Swaps in an antibody Fv against a Bacillaceae contact-dependent growth inhibition immunity protein

Target immunity protein: MKSKSFDDLENFLTAHFHQDIVSPDEELKEFVNSVSEKRILLIANEIIYFLAENISNEEKDYFIEECCELYFPSLGVTPIQWLENVAQKLENAIQREN

Starting Fv: VH: QVQLVQSGAEVKKPGASVKVSCKASGYTSTSPLFHWVRQAPGQGLEWMGRIFVRFGIKKYAPRLQDRVTMTRDTSTSTVYMELSSLRSEDTAVYYCARTINPRLEYWGQGTTVTVSS VL: DVVMTQSPLSLPVTLGQPASISCKSSQSQSSEDGKTRLNWFQQRPGQSPRRLIYWVSNRSSGVPDRFSGSGSGTDFTLKISRVEAEDVGVYYCMQKRGGIYTFGQGTRLEIK

The site was largely acidic. The heavy chain covered target F6, F50, Y62 and F63 and nearby glutamates, while the light chain met the loops around Q19 and E69. All structures and binding effects here were computed, not measured.

Binder residues carry H: or L: for their chain, target residues have no prefix, and numbering is sequential along each chain. The parent means the best design at the time.

1. H:S29A+H:R50G+H:N101S+L:R97D on the binder: predicted binding down against the parent. No reliable pose emerged. The swaps removed the arginines paired with E10 and D20 and the asparagine bonded to E58. An aspartate near D20 probably added repulsion, though no swap was tested alone.

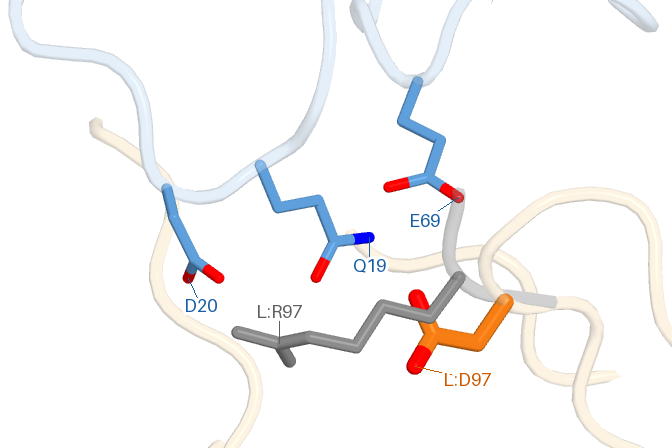
L:R97D near Q19, D20 and E69, with the old side chain gray, the new one orange and target residues blue. Dashes in these pictures mark polar contacts in a single prediction; the description keeps to bonds found in a majority of the models.

2. Next came H:F52Y+H:F55V, predicted to be a far looser binder than the parent. H:F52 had rested against F63, E66 and C67, and H:F55 against F6, F50, E53 and F63. The variant could not be placed confidently, but an added hydroxyl and a much shorter side chain plausibly suited this aromatic patch poorly.

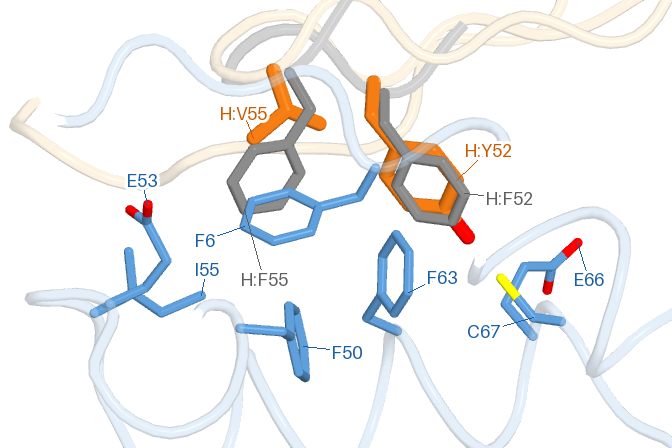
H:F52Y+H:F55V laid onto the parent's pose, near F6, F50, F63 and E66.

3. With H:I57F+H:I100R, the binder was expected to hold the target far less firmly. H:I57 had fitted against F6, E10 and F63, whereas H:I100 only grazed Y62. A rigid ring at H:57 may have crowded the patch, but there was no trustworthy pose to check.

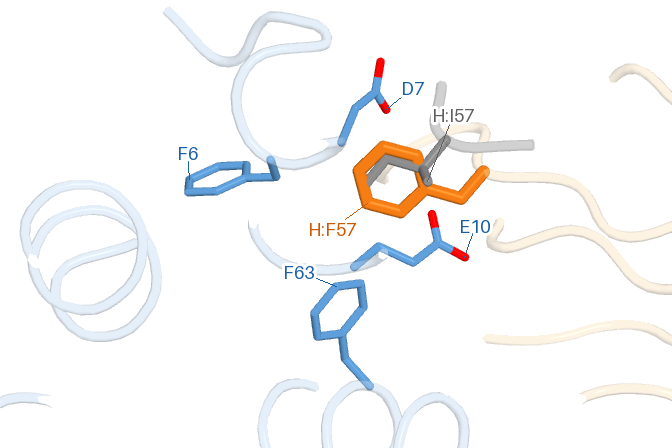
H:I57F beside F6, D7, E10 and F63.

4. Placed in the parent, H:F52L+L:S28T seemed unfavorable to predicted binding. Leucine kept F63 and E66 but no longer reached C67, and neighboring bonds to E59 and E53 disappeared. L:28 skimmed D20 either way, so losing the broad ring in CDR-H2 was the likelier cause.

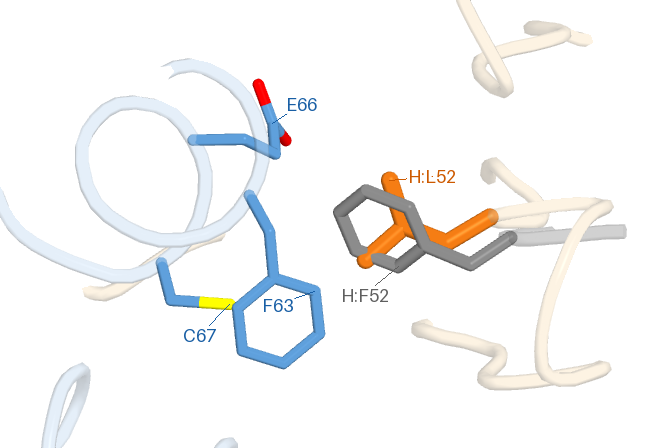
H:F52L beside F63, E66 and C67.

5. H:S31V+H:I57L+H:N101P on the binder: predicted binding up, and all three swaps were carried forward. H:P101 in CDR-H3 traded a hydrogen bond to E58 for packing against Y62, a natural partner for a proline ring. H:L57 kept E10 and F63 and exchanged F6 for D7, while H:V31 let go of E59. Better nonpolar fit may have outweighed the lost bonds.

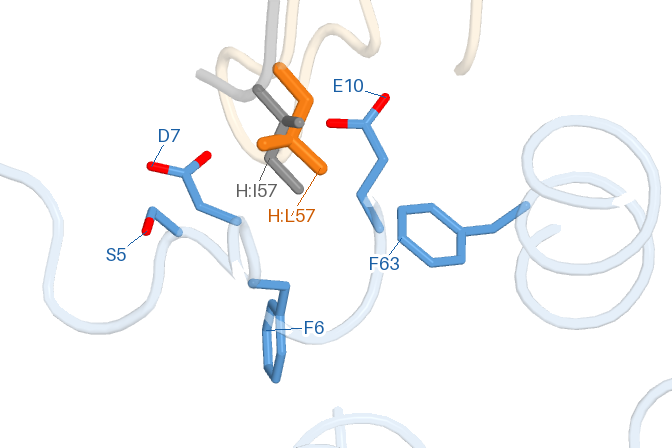
H:I57L among F6, D7, E10 and F63.

6. The variant L:K35R+L:K96S was modelled as a looser binder than its parent. L:35 stayed against Y71, but serine at L:96 gave up the salt bridge, backbone hydrogen bond and packing with E66, gaining a backbone bond to Q19. This suggested that CDR-L3 needed lysine's reach and charge there.

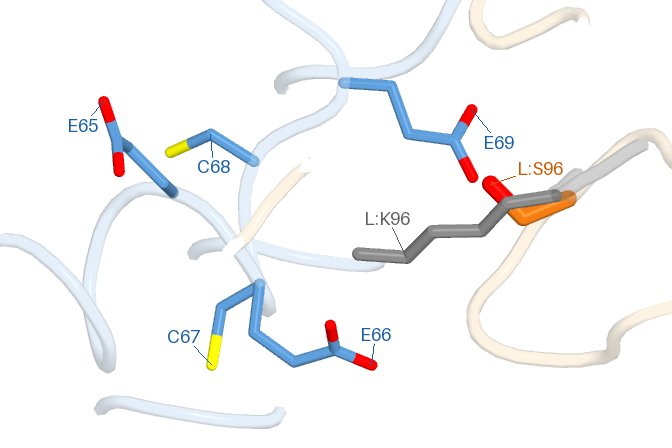
L:K96S near E65, E66 and E69.

7. With H:K59Y+L:S31Y+L:N58Y+L:Y101M, the binder's predicted hold was far weaker. L:S31 had paired backbone to backbone with Q19, and L:Y101 had hydrogen-bonded to E66, which methionine's side chain cannot do. The other two positions were marginal contacts. Without a dependable pose, the cause remained uncertain.

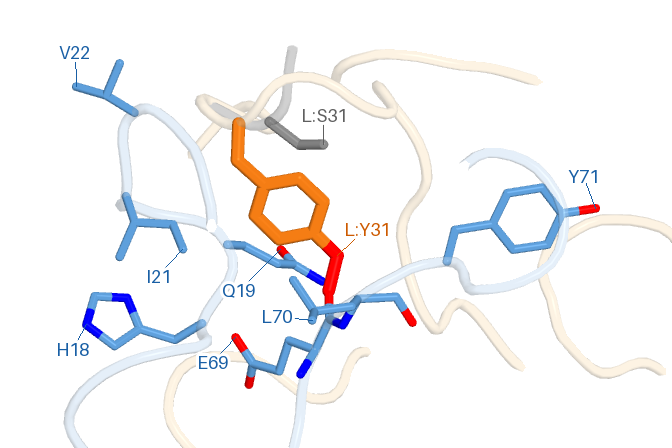
L:S31Y near Q19, I21 and E69.

8. In the parent, L:K35R+L:G98K appeared favorable to computed binding, and both were kept. L:R35 moved from Y71 to lie along Q19, E69 and L70, bonding to the I21 backbone. L:K98 retained the backbone bond to E69 and added packing against target H18. Long cationic side chains suit such acidic surroundings. L:K35R had not made these contacts in variant 6, so its effect probably depended on context.

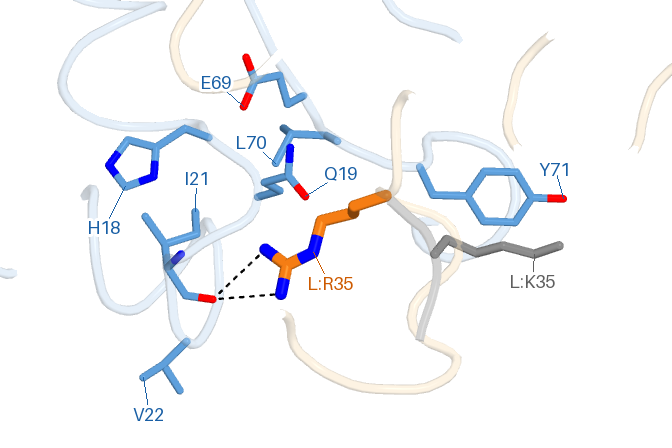
L:K35R among Q19, I21, E69, L70 and Y71.

9. H:T99S+L:D33G+L:G34T+L:T36V on the binder: modelled binding up, making this the new parent. In CDR-L1, L:G33 formed a backbone-to-backbone bond with Y71, and L:T34 settled against Q19, I21, E69 and L70, largely taking over from L:R35. Glycine's flexibility may have allowed this rearrangement. H:S99 touched Y62 without the earlier hydrogen bond, and L:V36 stayed peripheral.

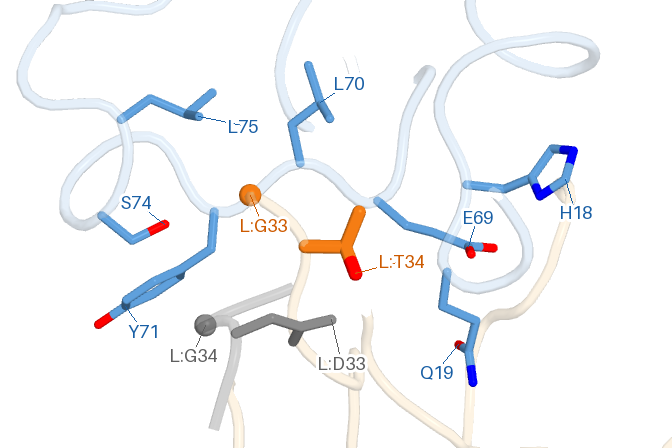
L:D33G+L:G34T near Q19, E69, L70 and Y71, with the old binder laid onto the new pose.

10. The pair L:T34D+L:R35F gave a far looser binder in the prediction. Aspartate lost all of the threonine's packing, perhaps because a negative charge fitted badly beside E69. Phenylalanine still leaned on Y71 but lacked the arginine's hydrogen bonds to Y71 and the E69 backbone. Either loss could have dominated.

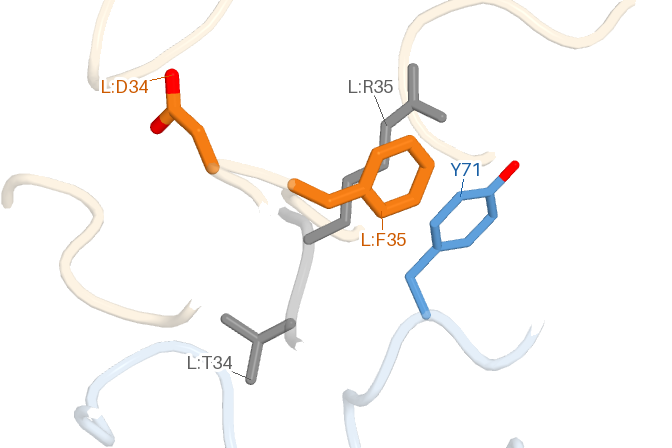
L:T34D+L:R35F near Y71, with the old binder laid onto the new pose.

11. With H:R54Y+H:L104T, the binder was predicted to hold the target about as firmly, so the parent stayed. Tyrosine replaced the E53 salt bridge with a hydrogen bond and preserved packing against E53 and I55, suggesting that charge was dispensable here. H:104 made no lasting contact in either form.

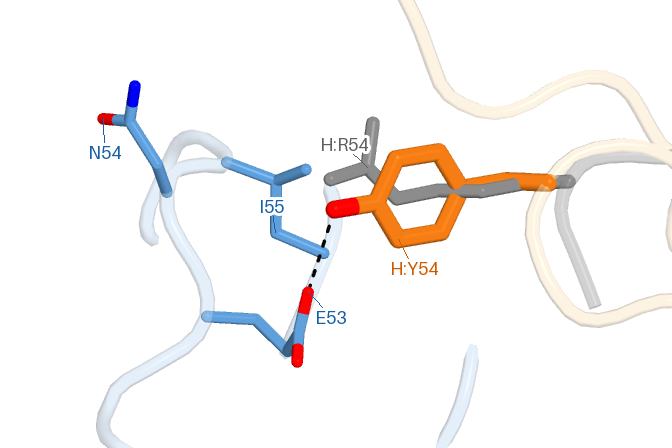
H:R54Y beside E53, N54 and I55.

12. Added to the parent, H:F55D+L:Q27S+L:S30N looked strongly unfavorable to predicted binding. Aspartate left F50, E53 and F63 and only brushed S3 through F6, while CDR-H1 lost hydrogen bonds to E59. Both light-chain positions were peripheral, so replacing a well-packed ring with a charge was the likely problem.

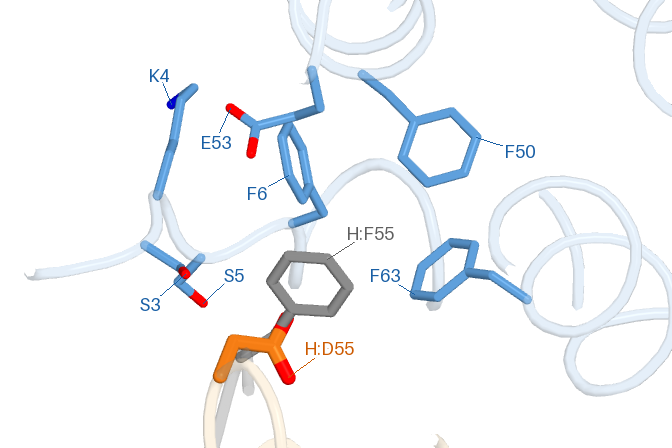
H:F55D near S5, F6, F50, E53 and F63.

13. H:R54N+L:K98S on the binder: predicted binding sharply down. H:N54 left E53 and I55 to bond with E59, which lost its bonds to H:S29 and H:T30. L:S98 kept the backbone bond to E69 but lost target H18 and the D20 salt bridge. Both replacements were probably too short to reach the old partners.

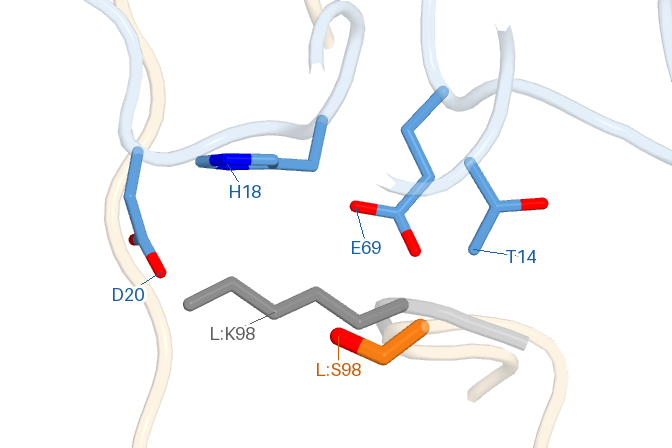
L:K98S near target T14, H18, D20 and E69.

14. The variant H:R54H+H:S99D+L:Q27Y was computed to bind about as tightly as the parent and was not kept. Histidine lost E53 but retained I55, again arguing that this salt bridge was optional. H:D99 added a hydrogen bond to Y62, possibly offsetting bonds lost at E59. L:Y27 remained at the fringe near Q19.

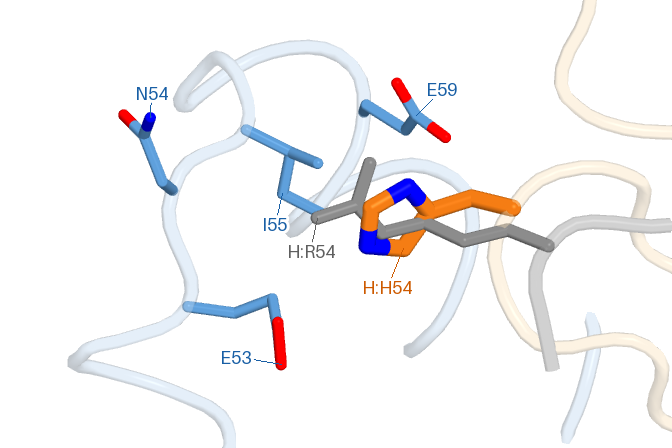
H:R54H near E53, I55 and E59.

15. With H:S29Y+H:F55N, the binder's modelled grip was much weaker. Asparagine bonded to the S5 backbone but abandoned F6, F50 and F63, and both H:29 and H:T30 lost their bonds to E59. Together with variants 2 and 12, this pointed to a need for a large hydrophobic ring at H:55.

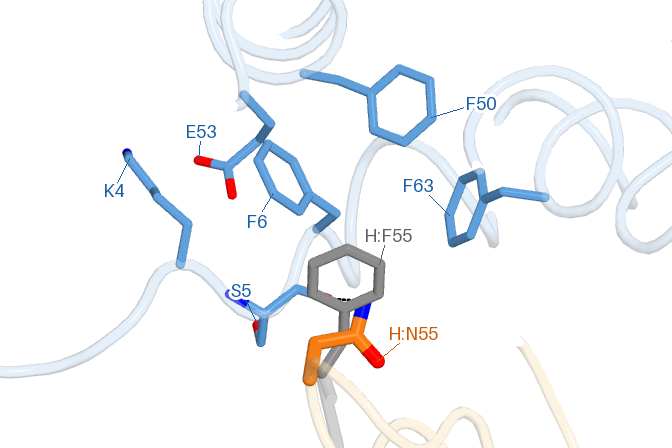
H:F55N near S5, F6, F50 and F63.

16. Placed in the parent, H:R54Y+L:S30L+L:K96S+L:K98R seemed unfavorable to computed binding. L:R98 reproduced the lysine's contacts, H:Y54 behaved as in variant 11, and L:L30 hardly met Q19. L:S96 lost E66, as in variant 6, making it the main suspect, although CDR-H1 also shed contacts.

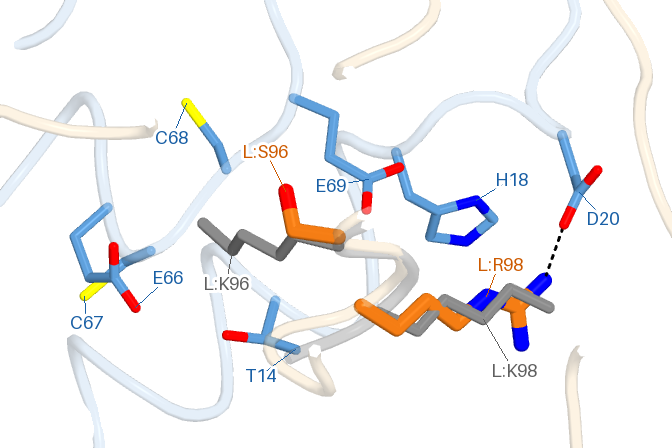
L:K96S+L:K98R near target H18, D20, E66 and E69.

The best design was variant 9, which included the swaps from variants 5 and 8. It had a confidently modelled interface and was predicted to bind far better than the start.

Final Fv: VH: QVQLVQSGAEVKKPGASVKVSCKASGYTSTVPLFHWVRQAPGQGLEWMGRIFVRFGLKKYAPRLQDRVTMTRDTSTSTVYMELSSLRSEDTAVYYCARSIPPRLEYWGQGTTVTVSS VL: DVVMTQSPLSLPVTLGQPASISCKSSQSQSSEGTRVRLNWFQQRPGQSPRRLIYWVSNRSSGVPDRFSGSGSGTDFTLKISRVEAEDVGVYYCMQKRKGIYTFGQGTRLEIK

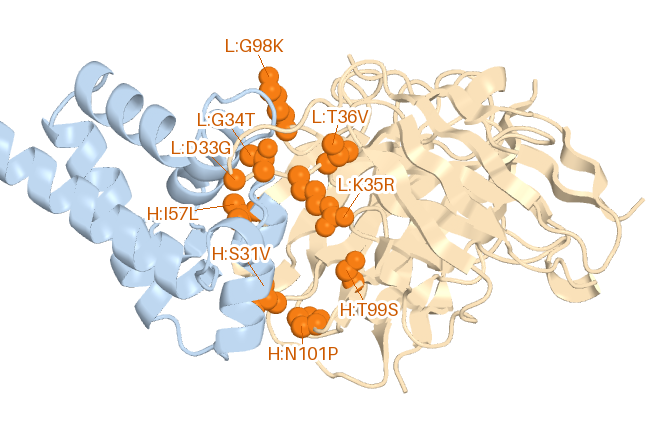
The final complex, with the target pale blue, the binder pale orange and side chains changed from the start as orange spheres.

Overall, the predictions favored a hydrophobic CDR-H2 against F6, F50 and F63, with phenylalanine at H:52 and H:55 and an aliphatic residue such as leucine at H:57. H:54 accepted arginine, tyrosine or histidine, all of which reached I55. Proline at H:101 against Y62 and small hydroxyl residues at H:29 and H:30 near E59 completed that side.

On the light chain, they favored glycine, threonine and arginine at L:33 to L:35, fitted against the Q19 and E69 loops. Long basic side chains suited the acids: lysine at L:96 for E66, arginine at L:97 and lysine at L:98 for D20, plus H:R50 for E10. They disfavored shrinking the CDR-H2 rings or making them polar, trimming those basic residues, and placing acids at L:34 or L:97. Since swaps always came in groups, each single-position preference remained an inference.